Minibinder design against ISPsy9 transposase OrfB

The target is the ISPsy9 transposase OrfB from Gammaproteobacteria, or possibly one domain of it. The binding site is almost entirely helical and centres on the start of the chain.

Target sequence: MKASFAAFLKSIERLDLLVKKKLKDALREAGLLEQVARCQAVEGIGFLTATALVMAYSRGDFNSSDSYIAFLGMDLRVTDSGQKNGRRSLTKRGCSEIRRLLHNAAMSASRTSAWKEFYNHHRSRGKATTEVLVMLARKLARVAFALMKNQSEYQPRGSVMA

The starting design is an 88-residue minibinder that meets the target mainly through its first and third helices.

Starting sequence: QDEEADESFQEAKQEFDRLVKQFEKPSKAYDSKLLDRLREAARGLSSADSELESSSSSSASESIDDFLRLFFFYSRIRDEFEKILSLQ

In silico complex, binder last:
């Protein structure tokens, strides 16, 4: 039975690799691989999260990180405002997956030298673990937005985390 | 005769579907909750794959969205099975 699960997992890994190859080819054809690489350079952000952020960014004309955060549904003050937007292929479920990926990225980032002190600082102020991880997830999204908008290389200079 | 990438994907999907059927038989090696999770994951994967096939994409951006959604499902299912195997 463990052998059957191992064979099944290997089949999933094969499909995963084939889909990832198709995704990379599509990103290359669209000229988006450099944007993905910019986001992926941020500690905690992997290929899937970076790709999701790039695709969300391409869905609109975002003038600020606040508008991007709101589009992702990460602005806690905004519920169901009267905004009426034409739907772009990204559904409510798609935004939910991006938020899940960013939360996982925040958990990973909180253990890195780049982000550990951000995490520890807010924990020492009495904030709950989940609250700090949401804060870090939003911070990661804002950093990625800035990199995408400016088409700049991630530079962890003057890190307060050191 | 010129769409080898699509044929390779369809072959991998057919192999996946064949392997999923191995979990339709009862087994005493693992509990029923584990089997239900595997069946639900496999059903979700088949549903995501069907959504991709029904998609009529005419741009690279739409193709990226379709592949990204499929990648989400495969990656989530892989993570779930790895957790299941680590608990064994």
């Amino acid at each position: 039975m463990k052998a059957s699960f191992a064979a099944f997992l290997k089949s999933i890994e094969r499909l995963d690799l084939l889909v990832k190859k198709k995704l990379k080819d599509a990103l290359r054809e669209a000229g988006l691989l450099e944007q993905v690489a910019r986001c992926q350079a941020v500690e905690g952000i992997g290929f899937l999260t970076a790709t999701a952020l790039v695709m969300a960014y391409s869905r609109g004309d975002f003038n600020s990180s606040d508008s991007y955060i709101a589009f992702l549904g990460m602005d806690l003050r905004v519920t169901d405002s009267g905004q009426k937007n034409g739907r772009r292929s990204l559904t409510k479920r798609g935004c939910s997956e991006i938020r899940r990926l960013l939360h996982n990225a925040a958990m990973s980032a909180s253990r890195t030298s780049a982000w550990k002190e951000f995490y520890n600082h807010h924990r020492s102020r009495g904030k709950a673990t989940t609250e700090v991880l949401v804060m870090l997830a939003r911070k990661l999204a804002r950093v990625a937005f800035a990199l995408m908008k400016n088409q700049s290389e991630y530079q962890p200079r003057g890190s307060v985390m050191a | 005769q010129d769409e080898e990438a699509d044929e390779s994907f369809q072959e991998a999907k057919q192999e996946f579907d064949r392997l999923v059927k191995q979990f339709e038989k009862p087994s005493k090696a693992y509990d029923s909750k584990l089997l239900d999770r595997l069946r639900e994951a496999a059903r979700g994967l088949s549903s995501a794959d069907s959504e991709l096939e029904s998609s009529s994409s005419s741009s690279a951006s739409e193709s990226i969205d379709d592949f990204l959604r499929l990648f989400f499902f495969y990656s989530r299912i892989r993570d779930e099975f790895e957790k299941i195997l680590s608990l064994q």

Nothing here has been measured: all structures and effects on binding are computed. Each mutant is compared with the baseline, the best design up to that point. Edited residues always belong to the binder.

The first mutant has proline in place of Ala12, serine in place of Ala60 and glutamine in place of Arg76. Its predicted affinity is lower, and it cannot be placed reliably on the target. Originally, Ala12 touches target Arg14 and Leu15, Ala60 touches target Ala30, and Arg76 forms a salt bridge with target Glu97. Proline lacks a backbone NH and may disrupt the first helix.

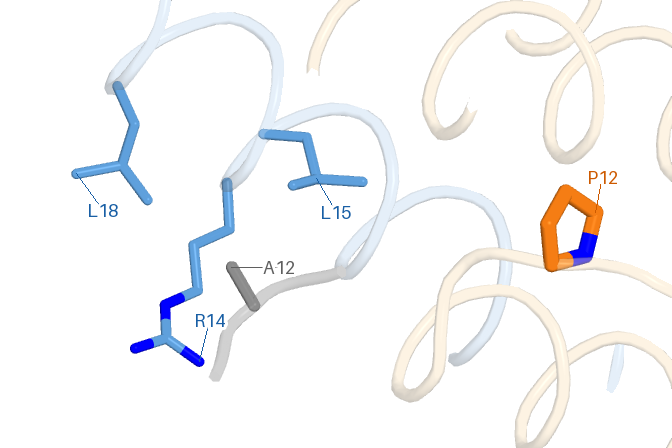
Proline (orange) in place of Ala12 (gray), overlaid on the earlier pose beside target Arg14, Leu15 and Leu18 (blue). Throughout, dashed lines are the polar contacts of just the one model drawn; the text goes by what most predictions agree on, which may be fewer bonds.

With tyrosine in place of Phe16, glycine in place of Ala29 and glutamine in place of Phe67, the design ranks lower. The original side chains rest on target Phe8, Ile12 and Leu15 (Phe16), Met1 (Ala29), and Lys22 and Leu23 (Phe67). The mutant's pose is too uncertain to show what goes wrong.

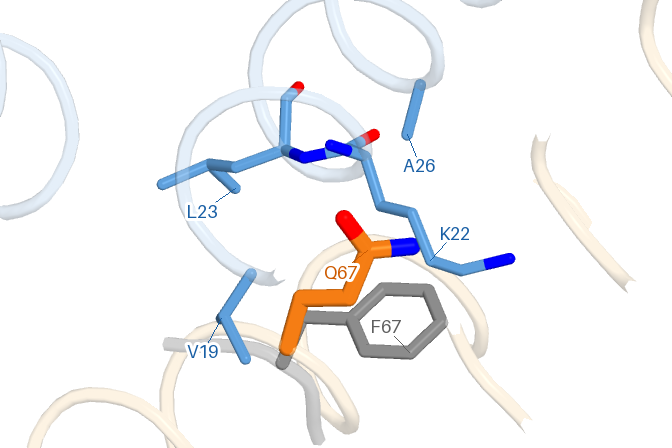
Glutamine in place of Phe67, with target Val19, Lys22, Leu23 and Ala26.

Glutamine in place of Leu19, glutamate in place of Gln22 and leucine in place of Phe71 are together predicted to boost binding. Gln19 still lies against target Ala7 and Phe8, and Glu22 makes no lasting contact. Leu71 keeps target Asp16, Val19, Lys20 and Leu48 but gives up Leu23 and Phe47. Its smaller size may let the third helix settle differently, since binder residues 72 and 75 gain hydrogen bonds to target Arg100. All three edits enter the baseline.

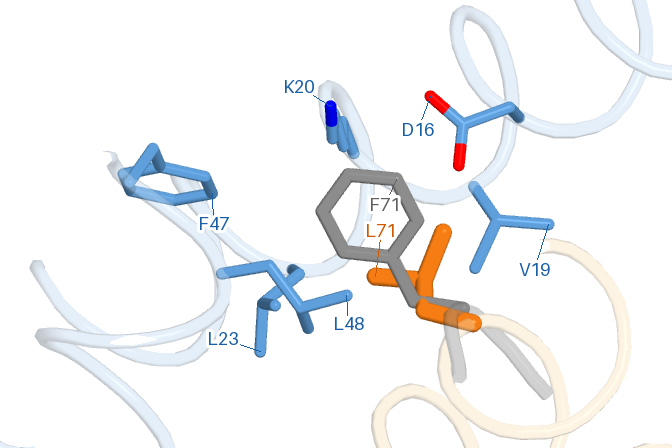
Leucine in place of Phe71, among target Asp16, Val19, Lys20, Leu23, Phe47 and Leu48.

The next mutant, with glutamate in place of Leu34, tyrosine in place of Ser75 and tyrosine in place of Gln88, ranks about level. Tyr75 trades a hydrogen bond to target Arg100 for packing against it and a hydrogen bond to Asn104. Glu34 leaves target Phe5, which binder Leu35 picks up, and Tyr88 stays clear of the target. Gains and losses may cancel, and the baseline stands.

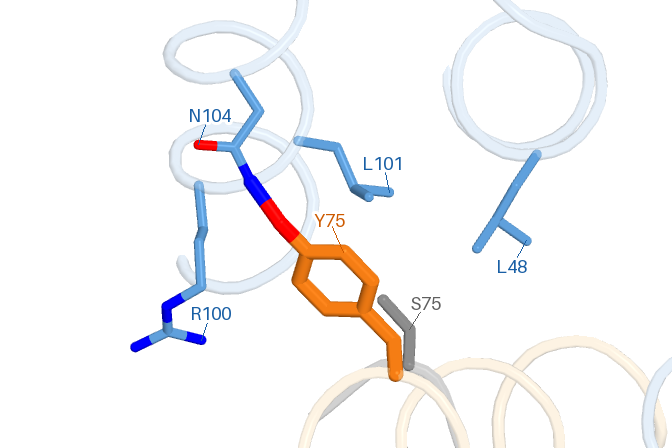
Tyrosine in place of Ser75, near target Arg100, Leu101 and Asn104.

Alanine in place of Pro26 and isoleucine in place of Tyr74 give a much higher predicted affinity. Ala26 only grazes target Ser4. Ile74 retains target Leu15 and Asp16 while releasing Ile12 and Val19, and binder Leu71 now reaches target Leu23. Less crowding at 74 or a more regular helix without the proline could be responsible. Both edits are carried forward.

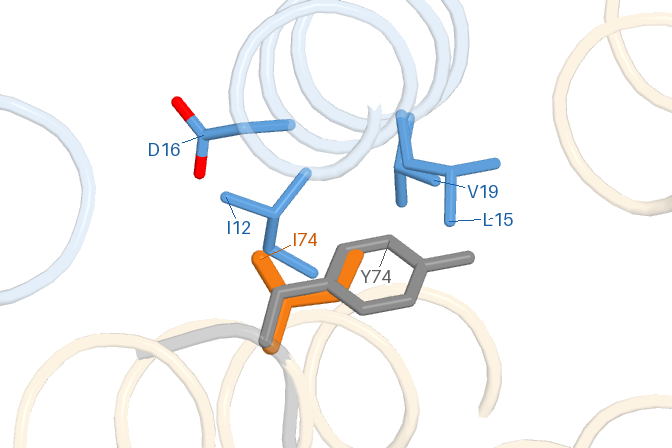
Isoleucine in place of Tyr74, beside target Ile12, Leu15, Asp16 and Val19.

A mutant with glutamine in place of Glu51, threonine in place of Ser56 and asparagine in place of Glu62 comes out behind in the prediction. Only Glu62 was even brushing the target, at Arg88, and none of the replacements holds a contact. The contacts offer little explanation, though removing negative charge might matter near that arginine.

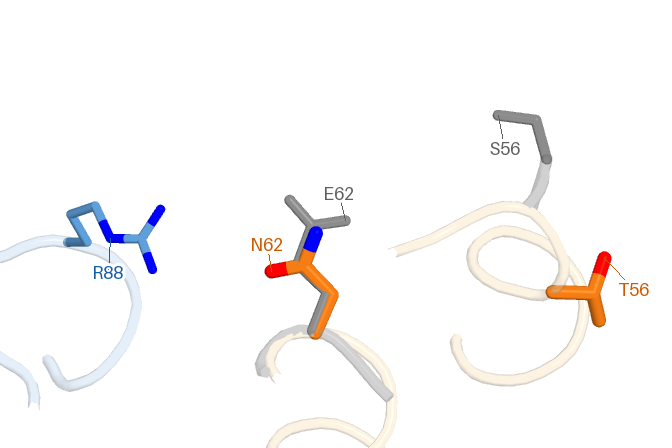
Asparagine in place of Glu62 and threonine in place of Ser56, with target Arg88.

Phenylalanine in place of Val20, isoleucine in place of Leu70 and leucine in place of Phe81 make a better predicted binder. Position 20 stays on target Phe8 and position 70 on target Val19, while Leu81 keeps Phe8 but drops Phe5 and Leu9. Moving the bulky ring from 81 to 20 may improve the fit around target Phe8. This mutant becomes the baseline.

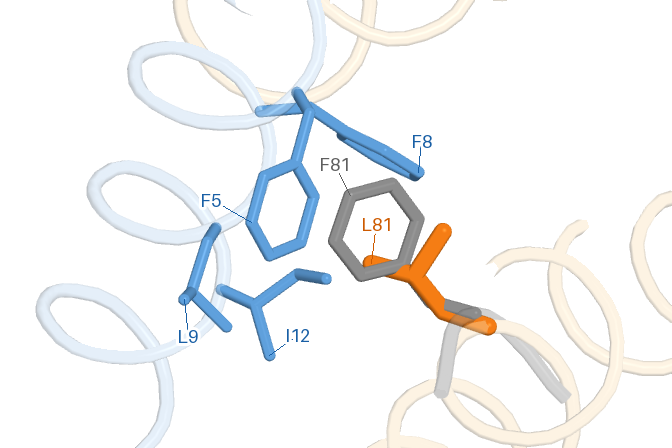
Leucine in place of Phe81, facing target Phe5, Phe8, Leu9 and Ile12.

With phenylalanine in place of Ala5, tyrosine in place of Phe72 and leucine in place of Phe73, predicted affinity is essentially unchanged. The new ring at 5 covers target Leu18, Val19 and Lys22, which alanine hardly reached. Tyr72 adds target Leu48 and a backbone hydrogen bond to Arg100, and position 73 stays off the target. The extra contacts bring no evident benefit, and the edits are dropped.

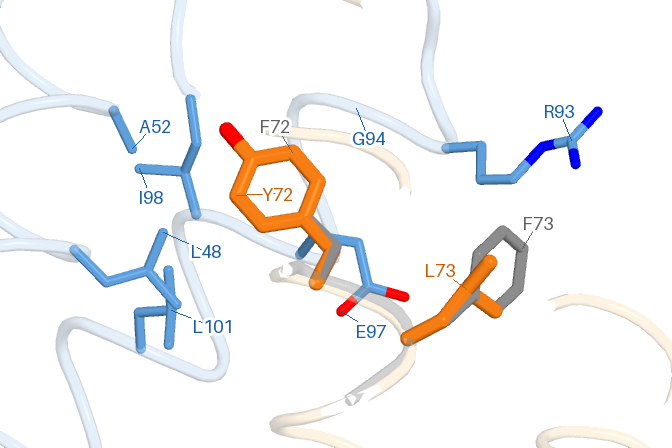
Tyrosine in place of Phe72 and leucine in place of Phe73, near target Leu48, Ala52, Glu97 and Leu101.

Isoleucine in place of Leu68, paired with tyrosine in place of Phe72, also ties with the baseline in the prediction. Ile68 keeps target Thr51, Ala52 and Met55 and adds Leu48, while Tyr72 exchanges Ala52 for Arg100. Binder Arg69 takes over the salt bridge to target Glu97 from Arg76. These similar side chains seem to do equivalent work, and neither is kept.

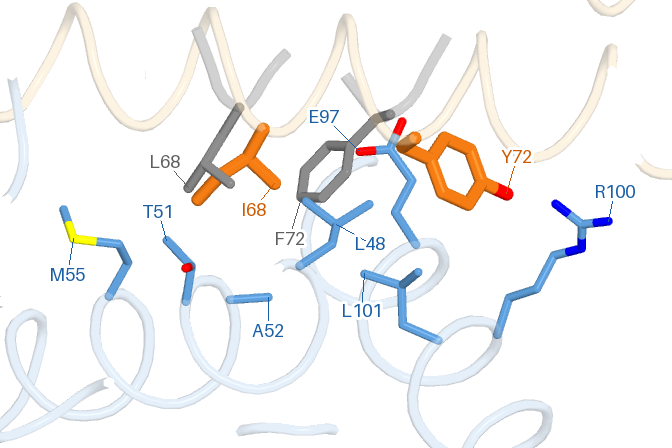
Isoleucine in place of Leu68 and tyrosine in place of Phe72, with target Thr51, Ala52, Met55, Glu97 and Leu101.

Isoleucine in place of Tyr30 and lysine in place of Arg78 leave predicted binding about where it was. Ile30 moves from the edge of target Met1 onto Phe5. Lys78 preserves the salt bridges to target Glu13 and Asp16, although it sits near the like-charged Lys20. Either positive side chain appears to serve, and the baseline stays.

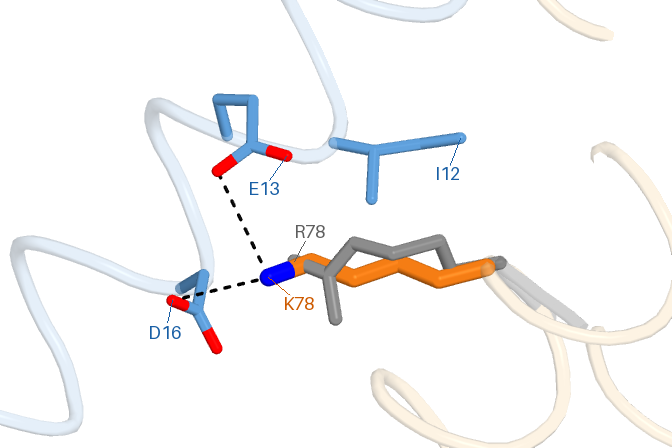
Lysine in place of Arg78, beside target Ile12, Glu13 and Asp16.

Arginine in place of Gln19, serine in place of Phe67 and glycine in place of Ile74 are predicted to diminish binding. Arg19 keeps target Ala7, Phe8 and Ser11. Ser67, however, holds only target Leu23, losing Val19, Lys22 and Ala26, and Gly74 loses Leu15. Such small residues probably leave gaps, and glycine may also loosen the helix.

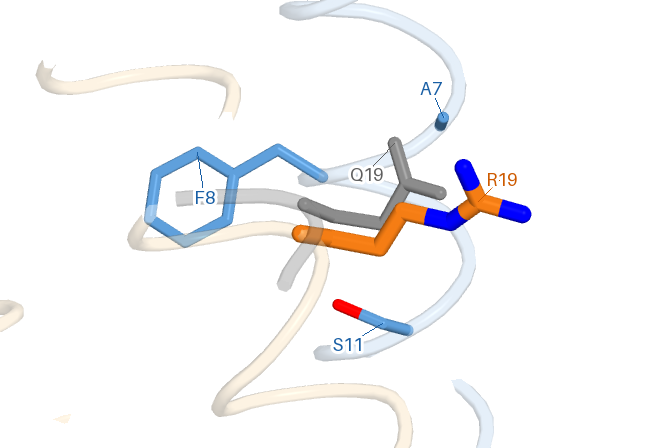
Arginine in place of Gln19, against target Ala7, Phe8 and Ser11.

A mutant carrying tyrosine in place of Phe16 and tyrosine in place of Phe72 ranks about the same. Tyr16 still covers target Phe8, Ile12 and Leu15, and Tyr72 still covers Ala52, Glu97 and Leu101, adding a backbone hydrogen bond to Arg100. Both sites seem to accommodate a hydroxyl on the ring, but the baseline keeps its phenylalanines.

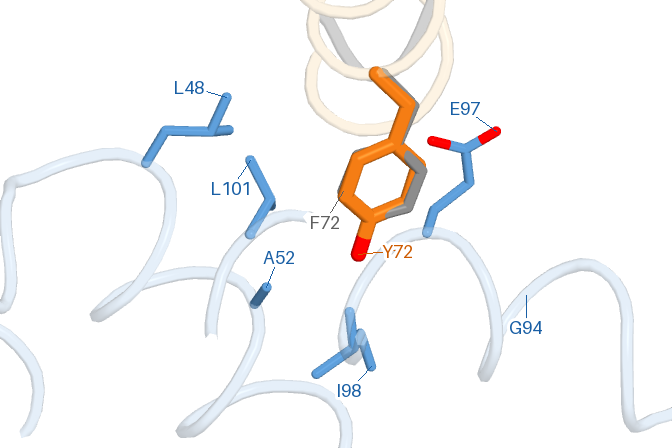
Tyrosine in place of Phe72, among target Leu48, Ala52, Glu97 and Leu101.

Glutamine in place of Phe67, leucine in place of Arg76 and lysine in place of Arg78 have little net effect on predicted affinity. Gln67 is long enough to retain target Val19, Lys22 and Leu23. Leu76 forfeits the salt bridge to target Glu97, and Lys78 bridges only to Asp16. Neither the ring at 67 nor the charge at 76 looks essential in this setting. The baseline is unchanged.

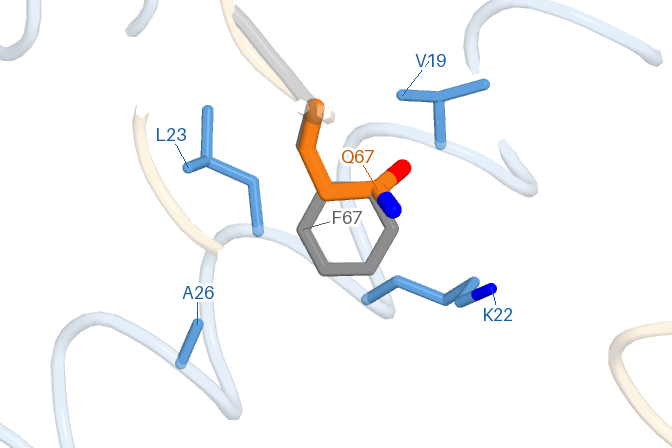
Glutamine in place of Phe67, along target Val19, Lys22, Leu23 and Ala26.

With methionine in place of Leu68 and proline in place of Arg76, the design ranks far lower. Met68 shifts from target Met55 toward Leu23 and Leu48, and Pro76 loses target Glu97 and Arg100. Since the mutant with leucine at 76 tolerates losing that salt bridge, distortion of the third helix by proline is a likelier cause, though methionine may contribute.

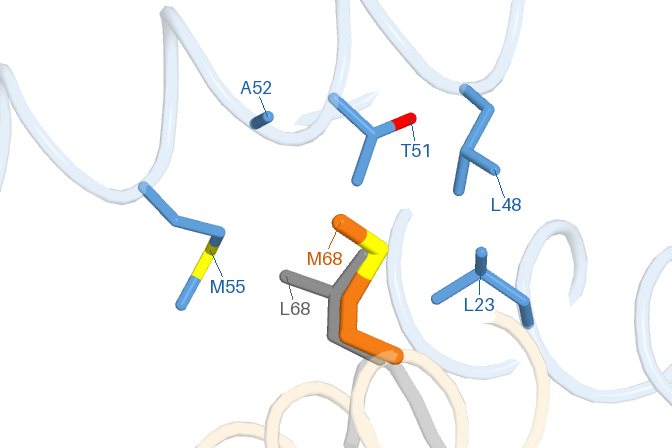
Methionine in place of Leu68, with target Leu23, Leu48, Thr51, Ala52 and Met55.

Arginine in place of Phe16, threonine in place of Asp65 and leucine in place of Phe67 yield a much poorer predicted binder. Arg16 loses target Ile12 and puts a charge against the nonpolar Phe8 and Leu15. Thr65 reduces the salt bridge with target Arg59 to a hydrogen bond. Leu67 keeps the same contacts as the tolerated glutamine, so suspicion falls mainly on the other two edits.

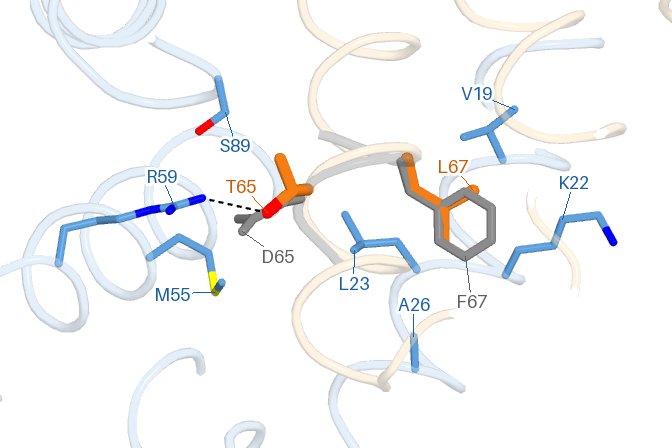
Leucine in place of Phe67 and threonine in place of Asp65, near target Val19, Lys22, Leu23 and Arg59.

Predicted affinity is far lower with methionine in place of Phe20, methionine in place of Phe72 and lysine in place of Leu81. Met20 still touches target Phe8, but Met72 loses target Ala52 and Lys81 moves from Phe8 to Leu9. Flexible chains may fill these sites less well than rings, and lysine probably pays a cost for bringing charge into a hydrophobic cluster.

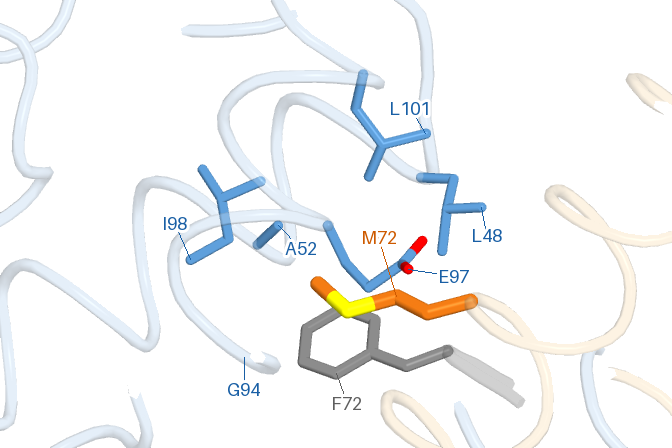
Methionine in place of Phe72, near target Ala52, Glu97 and Leu101.

Tryptophan in place of Ala12, histidine in place of Ala60 and methionine in place of Leu85 come out far behind in the prediction. Trp12 keeps target Arg14 and Leu15 and gains a hydrogen bond to the backbone of Ser11, yet binder Lys13 and Phe16 lose Leu15. His60 loses target Ala30, and Met85 leaves target Phe5. Bulk where the alanines sat may hold the helices apart.

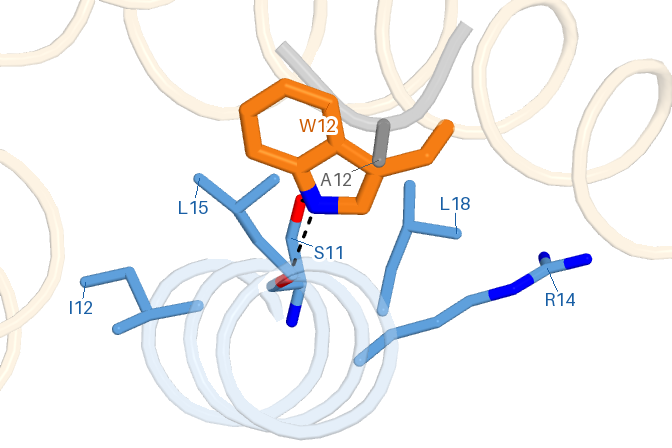
Tryptophan in place of Ala12, beside target Ser11, Arg14 and Leu15.

With phenylalanine in place of Tyr30, glutamate in place of Ile64 and glutamate in place of Arg78, the design ranks much lower. The pose shifts, and Phe30 reaches target Phe5. Glu64 abandons target Leu23, Ala26 and Leu27 for salt bridges with Arg59 and Arg88. Glu78 pairs with target Lys20 but faces the like-charged Asp16, its former partner. The new ion pairs apparently cannot repay the lost packing and charge match.

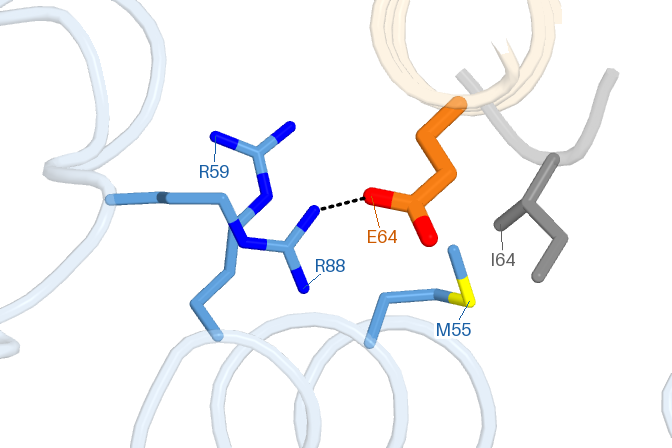
Glutamate in place of Ile64, with the old binder overlaid on the new pose, near target Met55, Arg59 and Arg88.

The best design overall is the standing baseline, which carries Gln19, Phe20, Glu22, Ala26, Ile70, Leu71, Ile74 and Leu81. It ranks far above the start, with a confidently modelled interface.

Final sequence: QDEEADESFQEAKQEFDRQFKEFEKASKAYDSKLLDRLREAARGLSSADSELESSSSSSASESIDDFLRILFFISRIRDELEKILSLQ

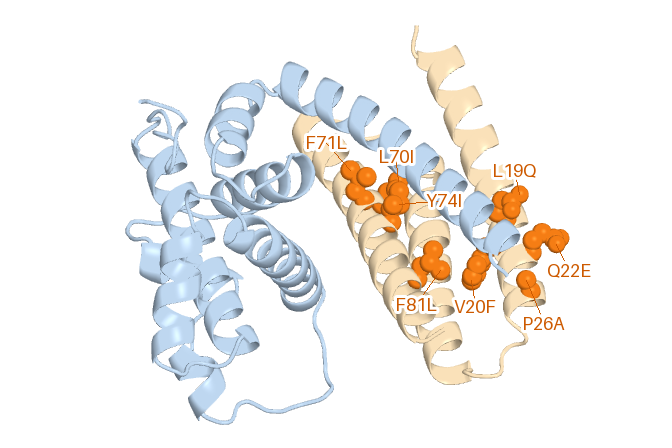
The final complex, with the target pale blue, the binder pale orange and changed side chains as orange spheres.

The predictions favor a snug hydrophobic face on this target, although the edits come in groups and individual roles are inferred. Binder Phe16, Phe20, Phe23 and Leu81 surround target Phe8, while Ile64 and Leu68 cover the patch around target Met55. Medium aliphatic side chains suit binder positions 70, 71 and 74 along the target helix bearing Leu15 and Val19. Positions 16 and 72 take phenylalanine or tyrosine, position 67 seems to need length more than a ring, and alanine suits 12 and 60.

Around this core, the favored designs keep a positive charge at binder 78 for target Asp16 and aspartate at 65 for target Arg59. The predictions weigh against proline within the contacting helices, charges at binder 16, 64 or 81, bulk at 12 and 60, and shrinking 67 and 74 to very small residues. Extra contacts alone do not reliably raise predicted affinity.